Design review: a minibinder for an ArsR family transcriptional regulator

The target is an ArsR family transcriptional regulator from Alphaproteobacteria, possibly one domain of a longer protein. Such regulators are typically small DNA-binding proteins. Everything below, structures and outcomes alike, is computed by a structural model and not measured: likely, but unverified.

Target sequence: MSSGVSIHDLARRRRQLIQIELDFFKSRTNTIIEILSYLVENDFSAPLSDIYENTQATEVSVRQHLRALEKLNLINRLDGENDRRAKVVTMTDHGRKHLLSYAEHLNDLLKDK

The site is built from three helical stretches of the target, I7 to E21, I33 to E41 and R96 to L110, with loop residues around S2 to V5 and D43 to F44 at its edges. Much of it is greasy, with charged residues such as R14, E41, D43 and R96 among the hydrophobic ones.

The binder is an 85-residue minibinder, and its second helix, from K22 to V46, supplies most of the contacts. Each mutant below is made on the template, meaning the best design so far, and the template changes only when a mutant is predicted to beat it.

Starting binder, the first template: MQEEYKKLSEILKKSNNPKAKKQAEKVYLRSTFQMGNAFFKFADKVEDGKYSKKDEEDYYKELEEIDEKAVKALDEIEEEVKKAQ

Folding the sequences together gives this model.
Amino acid sequence: MSSGVSIHDLARRRRQLIQIELDFFKSRTNTIIEILSYLVENDFSAPLSDIYENTQATEVSVRQHLRALEKLNLINRLDGENDRRAKVVTMTDHGRKHLLSYAEHLNDLLKDK
Amino acid sequence: MQEEYKKLSEILKKSNNPKAKKQAEKVYLRSTFQMGNAFFKFADKVEDGKYSKKDEEDYYKELEEIDEKAVKALDEIEEEVKKAQ
């Protein structure tokens, strides 16, 4: 038995975190988190090609997850300024607020004593 | 560990600078993703039966480091706002 944390409590928190990800993103995959994390680090906007290069998933998988995020109104896909084939993925205002709410739930779970 | 929340709240309530608010939100989201990753790494070891006292200590130390870096980044944002005034 751990001296500072209950194994039972840790398993419960793990299940709760998974449920939070499902509630907020309709999917619990590393690809969703990689895409969102990359967008956050790039001021909530990045070329699609950069997202492909900076995630571990296939381009097909990335596009599937981006389509899902777009259906949730969390991102938009826009043509590049000088190249219609070059898409830019931008987080919507709703998406940014959605992520902040996700962060509040996650941090509440992690600080729970 | 919760110093980040205090700093974020101060920036969001007191600043009318949209750029500073956006940068503070970026810091908060980045640290949140990092803390989630740290938690899953530790919790997965426990599920696999590979738990140790050192793993628990490493987990809490990683959380502390994430919080310290976030607070430092938020301090820098506040300094940038003051310089723009």

The first mutant combines R30Y and D44L. On the binder, R30 lies against the target's E41 and forms a salt bridge with it, while D44 pairs with the target's R14. Adding both swaps should make binding no different, so the template stands. Y30 still rests on E41, but L44 finds no steady partner. Both lost salt bridges probably sit where water can replace them cheaply.

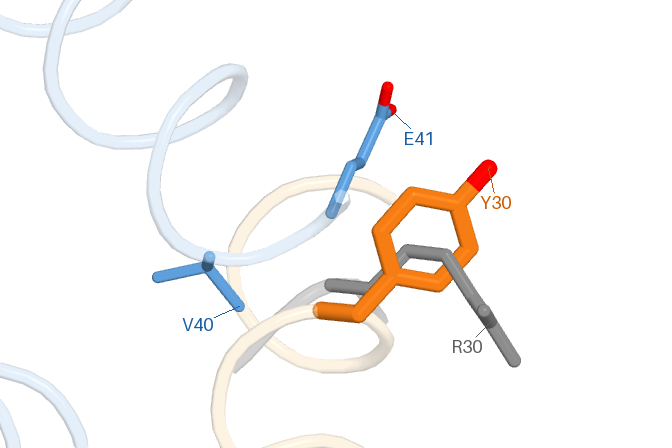
R30Y beside the target's V40 and E41, with the old side chain in gray, the new one in orange and the target's residues in blue. The close-ups each come from a single predicted structure, whose polar contacts are dashed; the text follows the consensus of the predictions, so the two can differ.

The next mutant pairs Y5H with Y28S. Y5 has no steady contact with the target; Y28 lies on the target's L100 and A103 and hydrogen-bonds to N107. This pair is predicted to bind the target more loosely, and the template is kept. H5 does reach N107, but S28 touches nothing steadily, perhaps because serine is too small to replace tyrosine's packing.

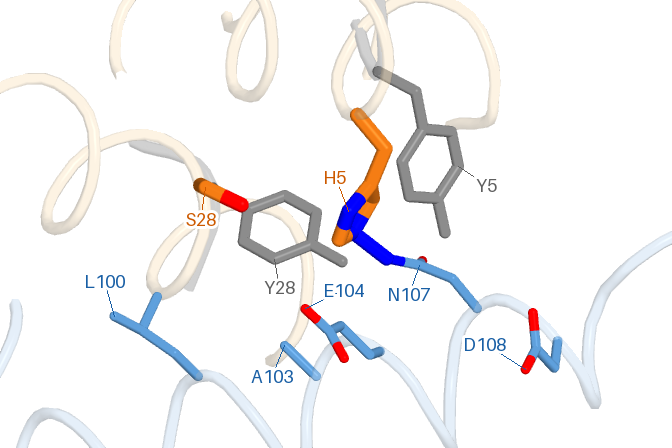
Y5H and Y28S near the target's L100, A103, E104, N107 and D108.

Q2E and E56K come together next. Q2 rests on the target's K111, and E56, on the third helix, sits against G4 and V5 of the target's N-terminal loop. Should both be made, recognition of the target will, by prediction, continue unaltered; the template stays. E2 loses its contact and K56 only grazes S2, S3 and V5, so these edge contacts probably contribute little.

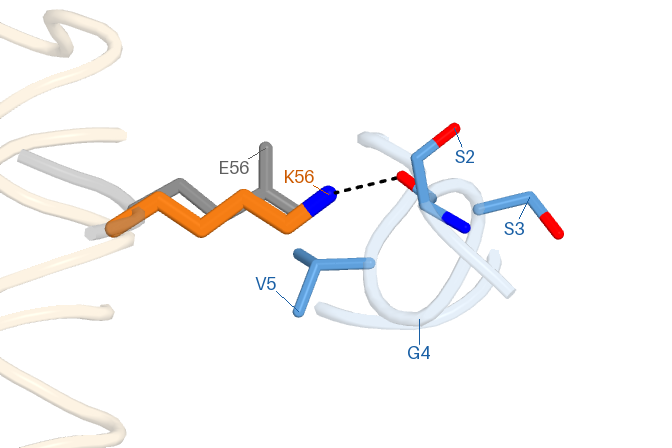
E56K at the target's S2, S3, G4 and V5.

Y28N is tried alone, replacing the tyrosine that packs on the target's L100 and A103 and bonds to N107. Due to this swap, the interaction is expected to be undisturbed, and the template remains. N28 keeps only light contact with L100 and A103, and the binder's M1 lets go of K111. The full tyrosine contact therefore seems dispensable here.

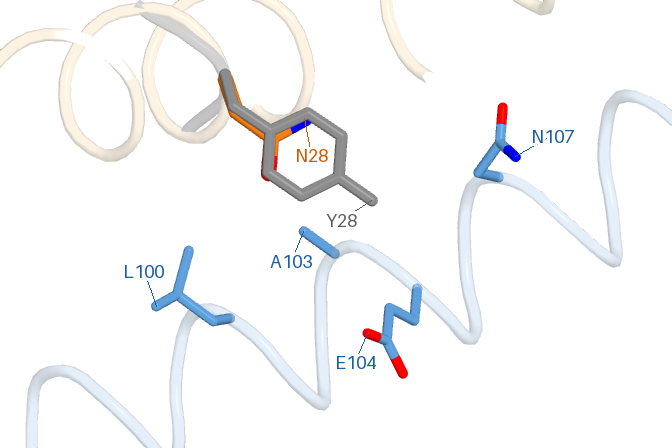
Y28N near the target's L100, A103, E104 and N107.

K26R and A43G form the next mutant. K26 packs on the target's E41 and F44, bonds to the backbone of E41 and forms a salt bridge with D43; A43 packs on L10. Per the model, the pair probably impairs recognition of the target, so the template holds. R26 now lies on V40 and F44 without the salt bridge, and G43 only brushes L10 and R14. Glycine, which loosens helices, may be part of the cost, but the two swaps are not separated.

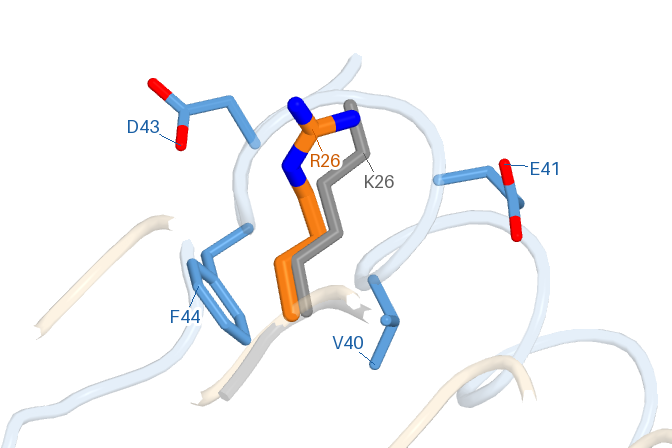
K26R near the target's V40, E41, D43 and F44.

K26A is next, together with F40H. K26 has the contacts just described, and F40 packs on the target's R14, L17 and I18. Adding both should make binding no different, and the template is unchanged. A26 keeps only F44, while H40 stays on L17 and hydrogen-bonds to R14 and E21. Histidine's polarity probably suits the charged neighbors and offsets some lost packing. The salt bridge from K26 to D43 is gone here too, so its loss alone is a poor explanation for the previous mutant.

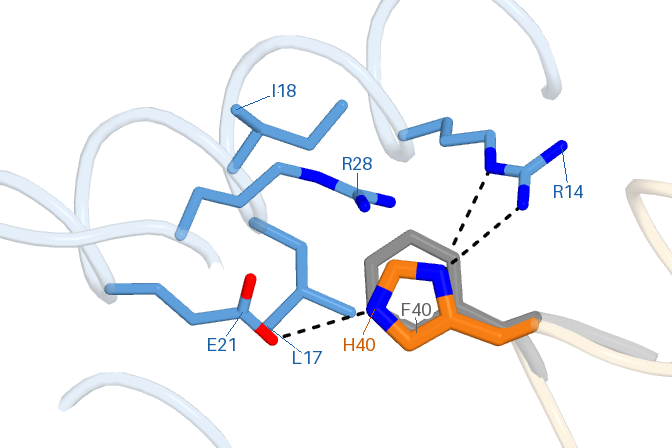
F40H among the target's R14, L17, I18, E21 and R28.

L29F and E56L follow. L29 is surrounded by the target's V40, F44, L99 and L100; E56 again lies on G4 and V5. The pair is predicted to bind the target more loosely, and the template stays. F29 touches the same four residues, but the binder's E25 loses L100 and F39 loses L10, while L56 barely meets V5. Phenylalanine may be too bulky for a space that leucine fills, though E56L could share the blame.

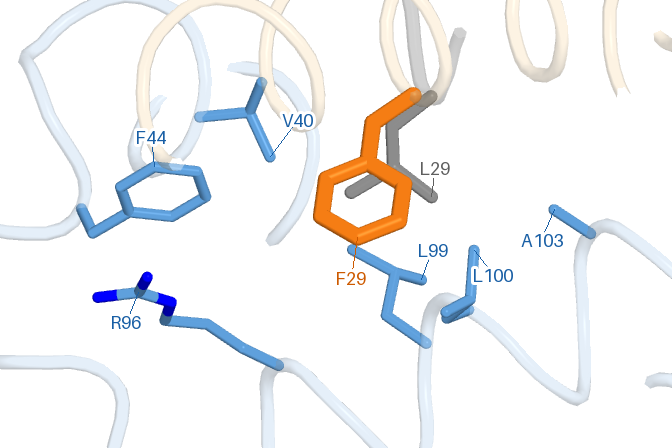
L29F near the target's V40, F44, R96, L99, L100 and A103.

M35F changes a residue that only grazes the target's N107 and L110. Should this swap be made, recognition of the target will, by prediction, improve, and M35F joins the template. F35 touches L106 as well, still lightly, and F40 gains contact with E21. A larger aromatic surface may help, but such small changes in contact do not fully explain the gain.

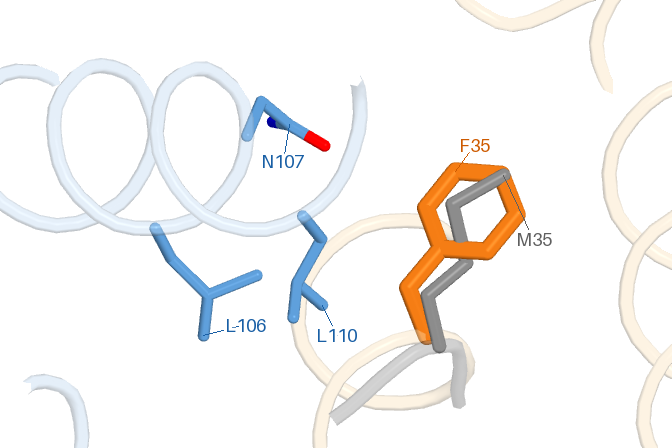
M35F near the target's L106, N107 and L110.

K13E and E56Y are now added to that template. K13 touches nothing on the target, and E56 packs on V5. Due to the pair, the interaction is predicted to be reinforced, and both swaps are carried forward. E13 still touches nothing. Y56 packs on G4 and its side chain bonds to the backbone of G4 and V5; nearby, the binder's Y60 also bonds to the backbone of V5. The contacts cannot say which swap brings the benefit.

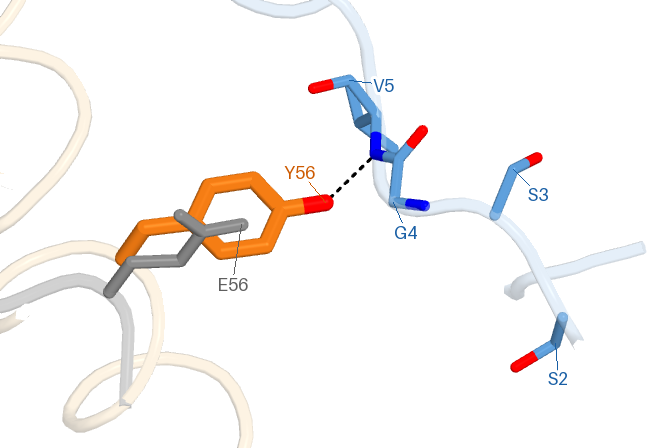
E56Y at the target's S2, S3, G4 and V5.

K26R returns, this time with A43L. In this template K26 packs on the target's E41 and pairs with D43, while A43 lies on R14. Per the model, the pair probably impairs recognition of the target, and the template is kept. R26 moves to V40, the binder's K22 takes over the salt bridge to D43, and L43 packs on both L10 and R14. More contact at 43 does not rescue the mutant; leucine may simply be too large for a close-packed spot.

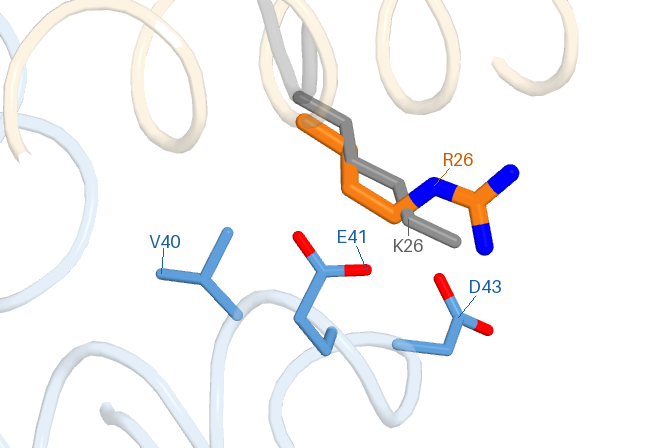
K26R near the target's V40, E41 and D43.

L29M and T32L are tested together. L29 sits among the target's V40, F44, L99 and L100. T32 packs on Y102, A103 and L106 and hydrogen-bonds to N107. Adding both should make binding much weaker, so the template stays. The model cannot settle how this mutant docks, leaving no new contacts to read. Losing threonine's hydroxyl, which meets N107, is one plausible cost, but L29M may matter as much.

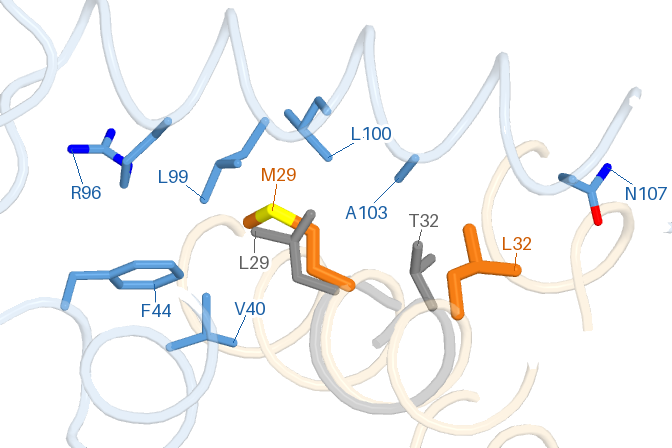
L29M and T32L near the target's V40, F44, R96, L99, L100, A103 and N107.

F39Y and F40L alter two neighboring aromatics. F39 packs on the target's L10, R13, R14, L17 and L110; F40 packs on R14, L17, I18 and E21. The pair is predicted to bind the target far more loosely, and the template holds. Y39 keeps most of its packing and bonds to the backbone of L10 and R14, while L40 retains only L17. Tyrosine's added polarity may be unwelcome in greasy surroundings, though the pair leaves this open.

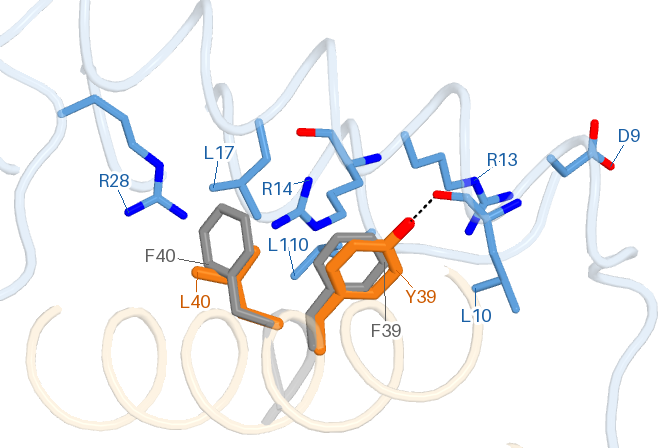
F39Y and F40L near the target's D9, L10, R13, R14, L17, R28 and L110.

E25Y and F33M come next. E25 packs on the target's L100, and F33 fills a pocket formed by I33, L36, S37, V40 and L99. Should both be made, recognition of the target will, by prediction, deteriorate badly; the template remains. Y25 gains packing on V40 and F44 and bonds to the backbone of R96, but M33 keeps only I33. Removing an acid near R96 and shrinking the aromatic contact are both plausible causes, not separated here.

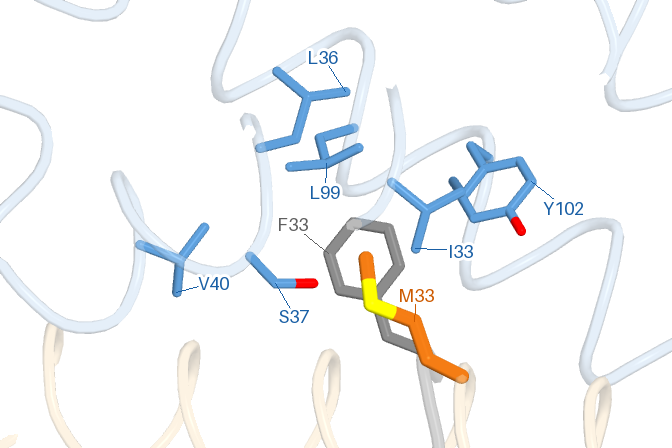
F33M in the pocket of the target's I33, L36, S37, V40, L99 and Y102.

F33H is paired with F40Q, changing the same pocket residue and the phenylalanine that lies on the target's R14, L17, I18 and E21. Due to these swaps, the interaction is expected to be undisturbed, and the template stays. H33 only skims I33 and S37, and Q40 bonds to R14 through its backbone. Elsewhere the binder's Q2 bonds to D108 and K6 forms a salt bridge with E104; these polar contacts may compensate.

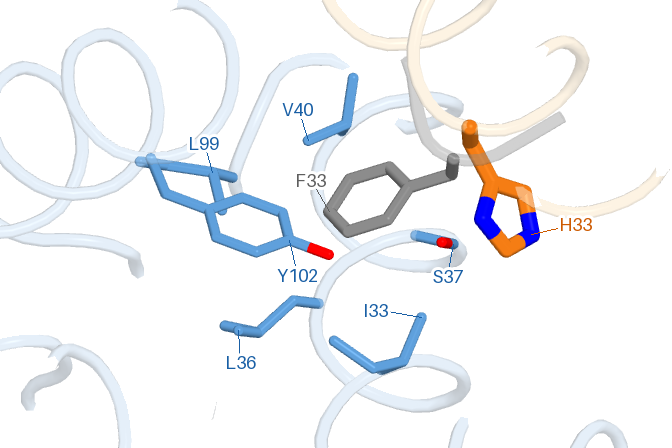
F33H in the pocket of the target's I33, L36, S37, V40, L99 and Y102.

Y56E, which restores the original residue, is combined with L63M. Y56 packs on the target's G4 and bonds to the backbone of G4 and V5; L63 has no steady contact. Per the model, the pair probably enhances recognition of the target, and both swaps enter the template. E56 returns to V5, M63 just grazes L110, and K26 now packs on F44. M1 loses N107 and L110. These contacts do not explain the gain, but they do show that Y56 is not required.

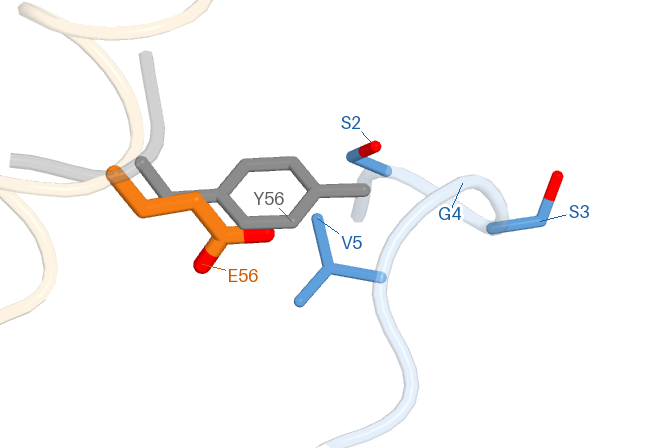
Y56E at the target's S2, S3, G4 and V5.

Y28R and F39L form the following mutant. Y28 packs on the target's L100 and A103, and F39 on L10, R13, R14, L17 and L110. Adding both should make binding much weaker, so the template is kept. R28 gains a salt bridge with E104, but L39 holds only R13. The loss of F39's broad aromatic packing is a likely cause, although Y28R may contribute.

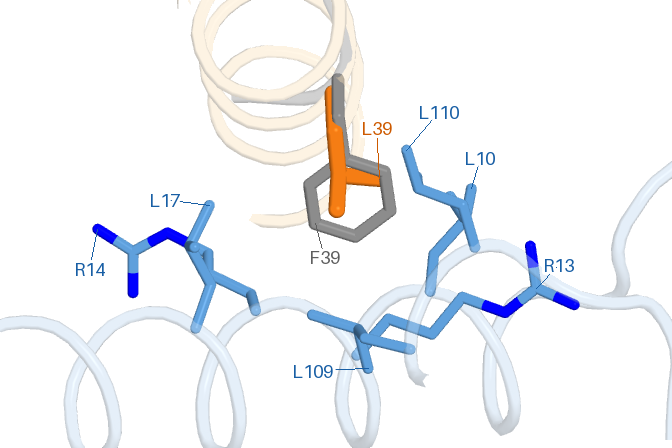
F39L near the target's L10, R13, R14, L17, L109 and L110.

K26R appears again, now with F33E. K26 pairs with the target's D43 and packs on F44; F33 occupies its pocket of I33, L36, S37, V40, L99 and Y102. The pair is predicted to bind the target more loosely, and the template stands. E33 hydrogen-bonds to S37 but loses the packing, while R26 lies on V40 and E41. Placing a negative charge among greasy residues probably costs more than one hydrogen bond returns.

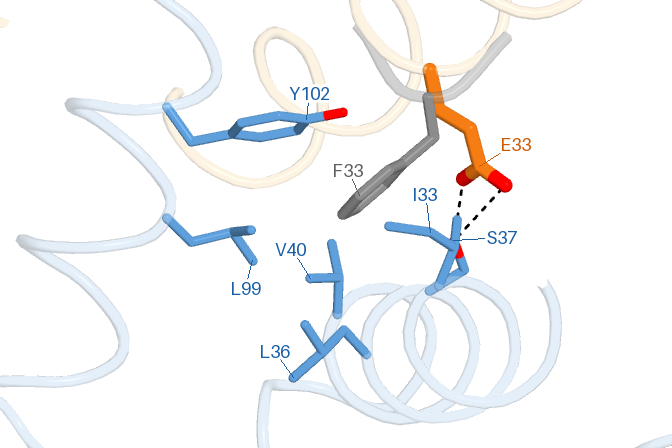
F33E in the pocket of the target's I33, L36, S37, V40, L99 and Y102.

R30N is made alone, replacing the arginine that packs on and pairs with the target's E41. Should it be made, recognition of the target will, by prediction, continue unaltered, and the template does not change. N30 lightly touches S37, V40 and E41, and K26 adds packing on D43. As with R30Y, the salt bridge to E41 appears to be worth little.

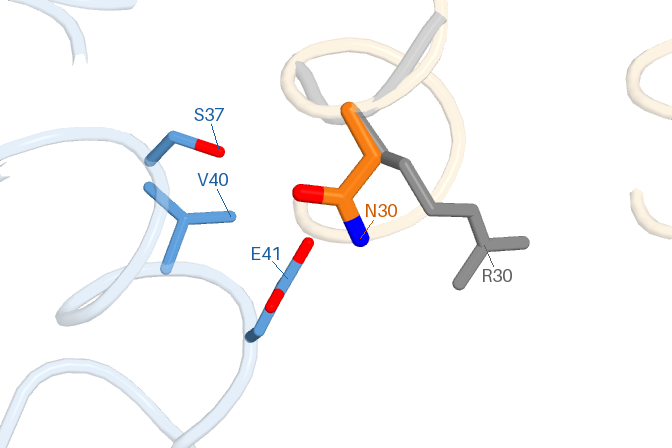
R30N near the target's S37, V40 and E41.

The best design overall carries K13E, M35F and L63M, with E56 as in the original. It is predicted to bind far better than the starting binder.

Final binder: MQEEYKKLSEILEKSNNPKAKKQAEKVYLRSTFQFGNAFFKFADKVEDGKYSKKDEEDYYKEMEEIDEKAVKALDEIEEEVKKAQ

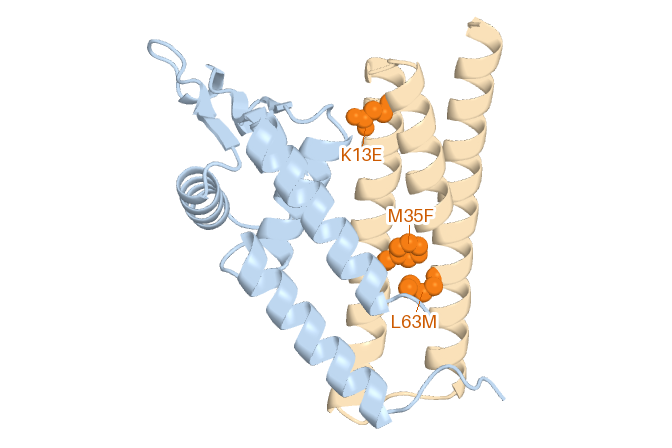
The whole final complex, with the target in pale blue, the binder in pale orange and the side chains that differ from the start as orange spheres.

What the predictions favor for this target is a helix that presents a greasy, largely aromatic face. F39 looks like the firmest anchor, lying against L10, R13, R14, L17 and L110: both mutants that change it, to Y or L, fall far behind, though each carries a second swap. L29 should likewise stay leucine among V40, F44, L99 and L100, since the F and M versions both lose ground, again in pairs. At 33, phenylalanine suits the pocket around I33, L36 and V40. Methionine and glutamate appear in losing pairs, while histidine is tolerated alongside F40Q. F40 is more forgiving, accepting H or Q in pairs, but L appears in a badly losing one.

Around this core, the predictions favor keeping T32 near N107 and E25 near R96, each on the evidence of a single paired mutant. A43 is best left small but not reduced to glycine, and K26 is best not made arginine; every test of these two ideas is a pair, so the doubt remains. M35F is the one gain isolated to a single swap, while the value of K13E and L63M is known only from pairs. Positions 28, 30 and 56 leave room to vary: Y28N, R30N and, in pairs, R30Y and E56K all hold level. The main things to avoid are charge in the F33 pocket, altered size or shape at L29, and trading F39's packing for a new polar contact elsewhere.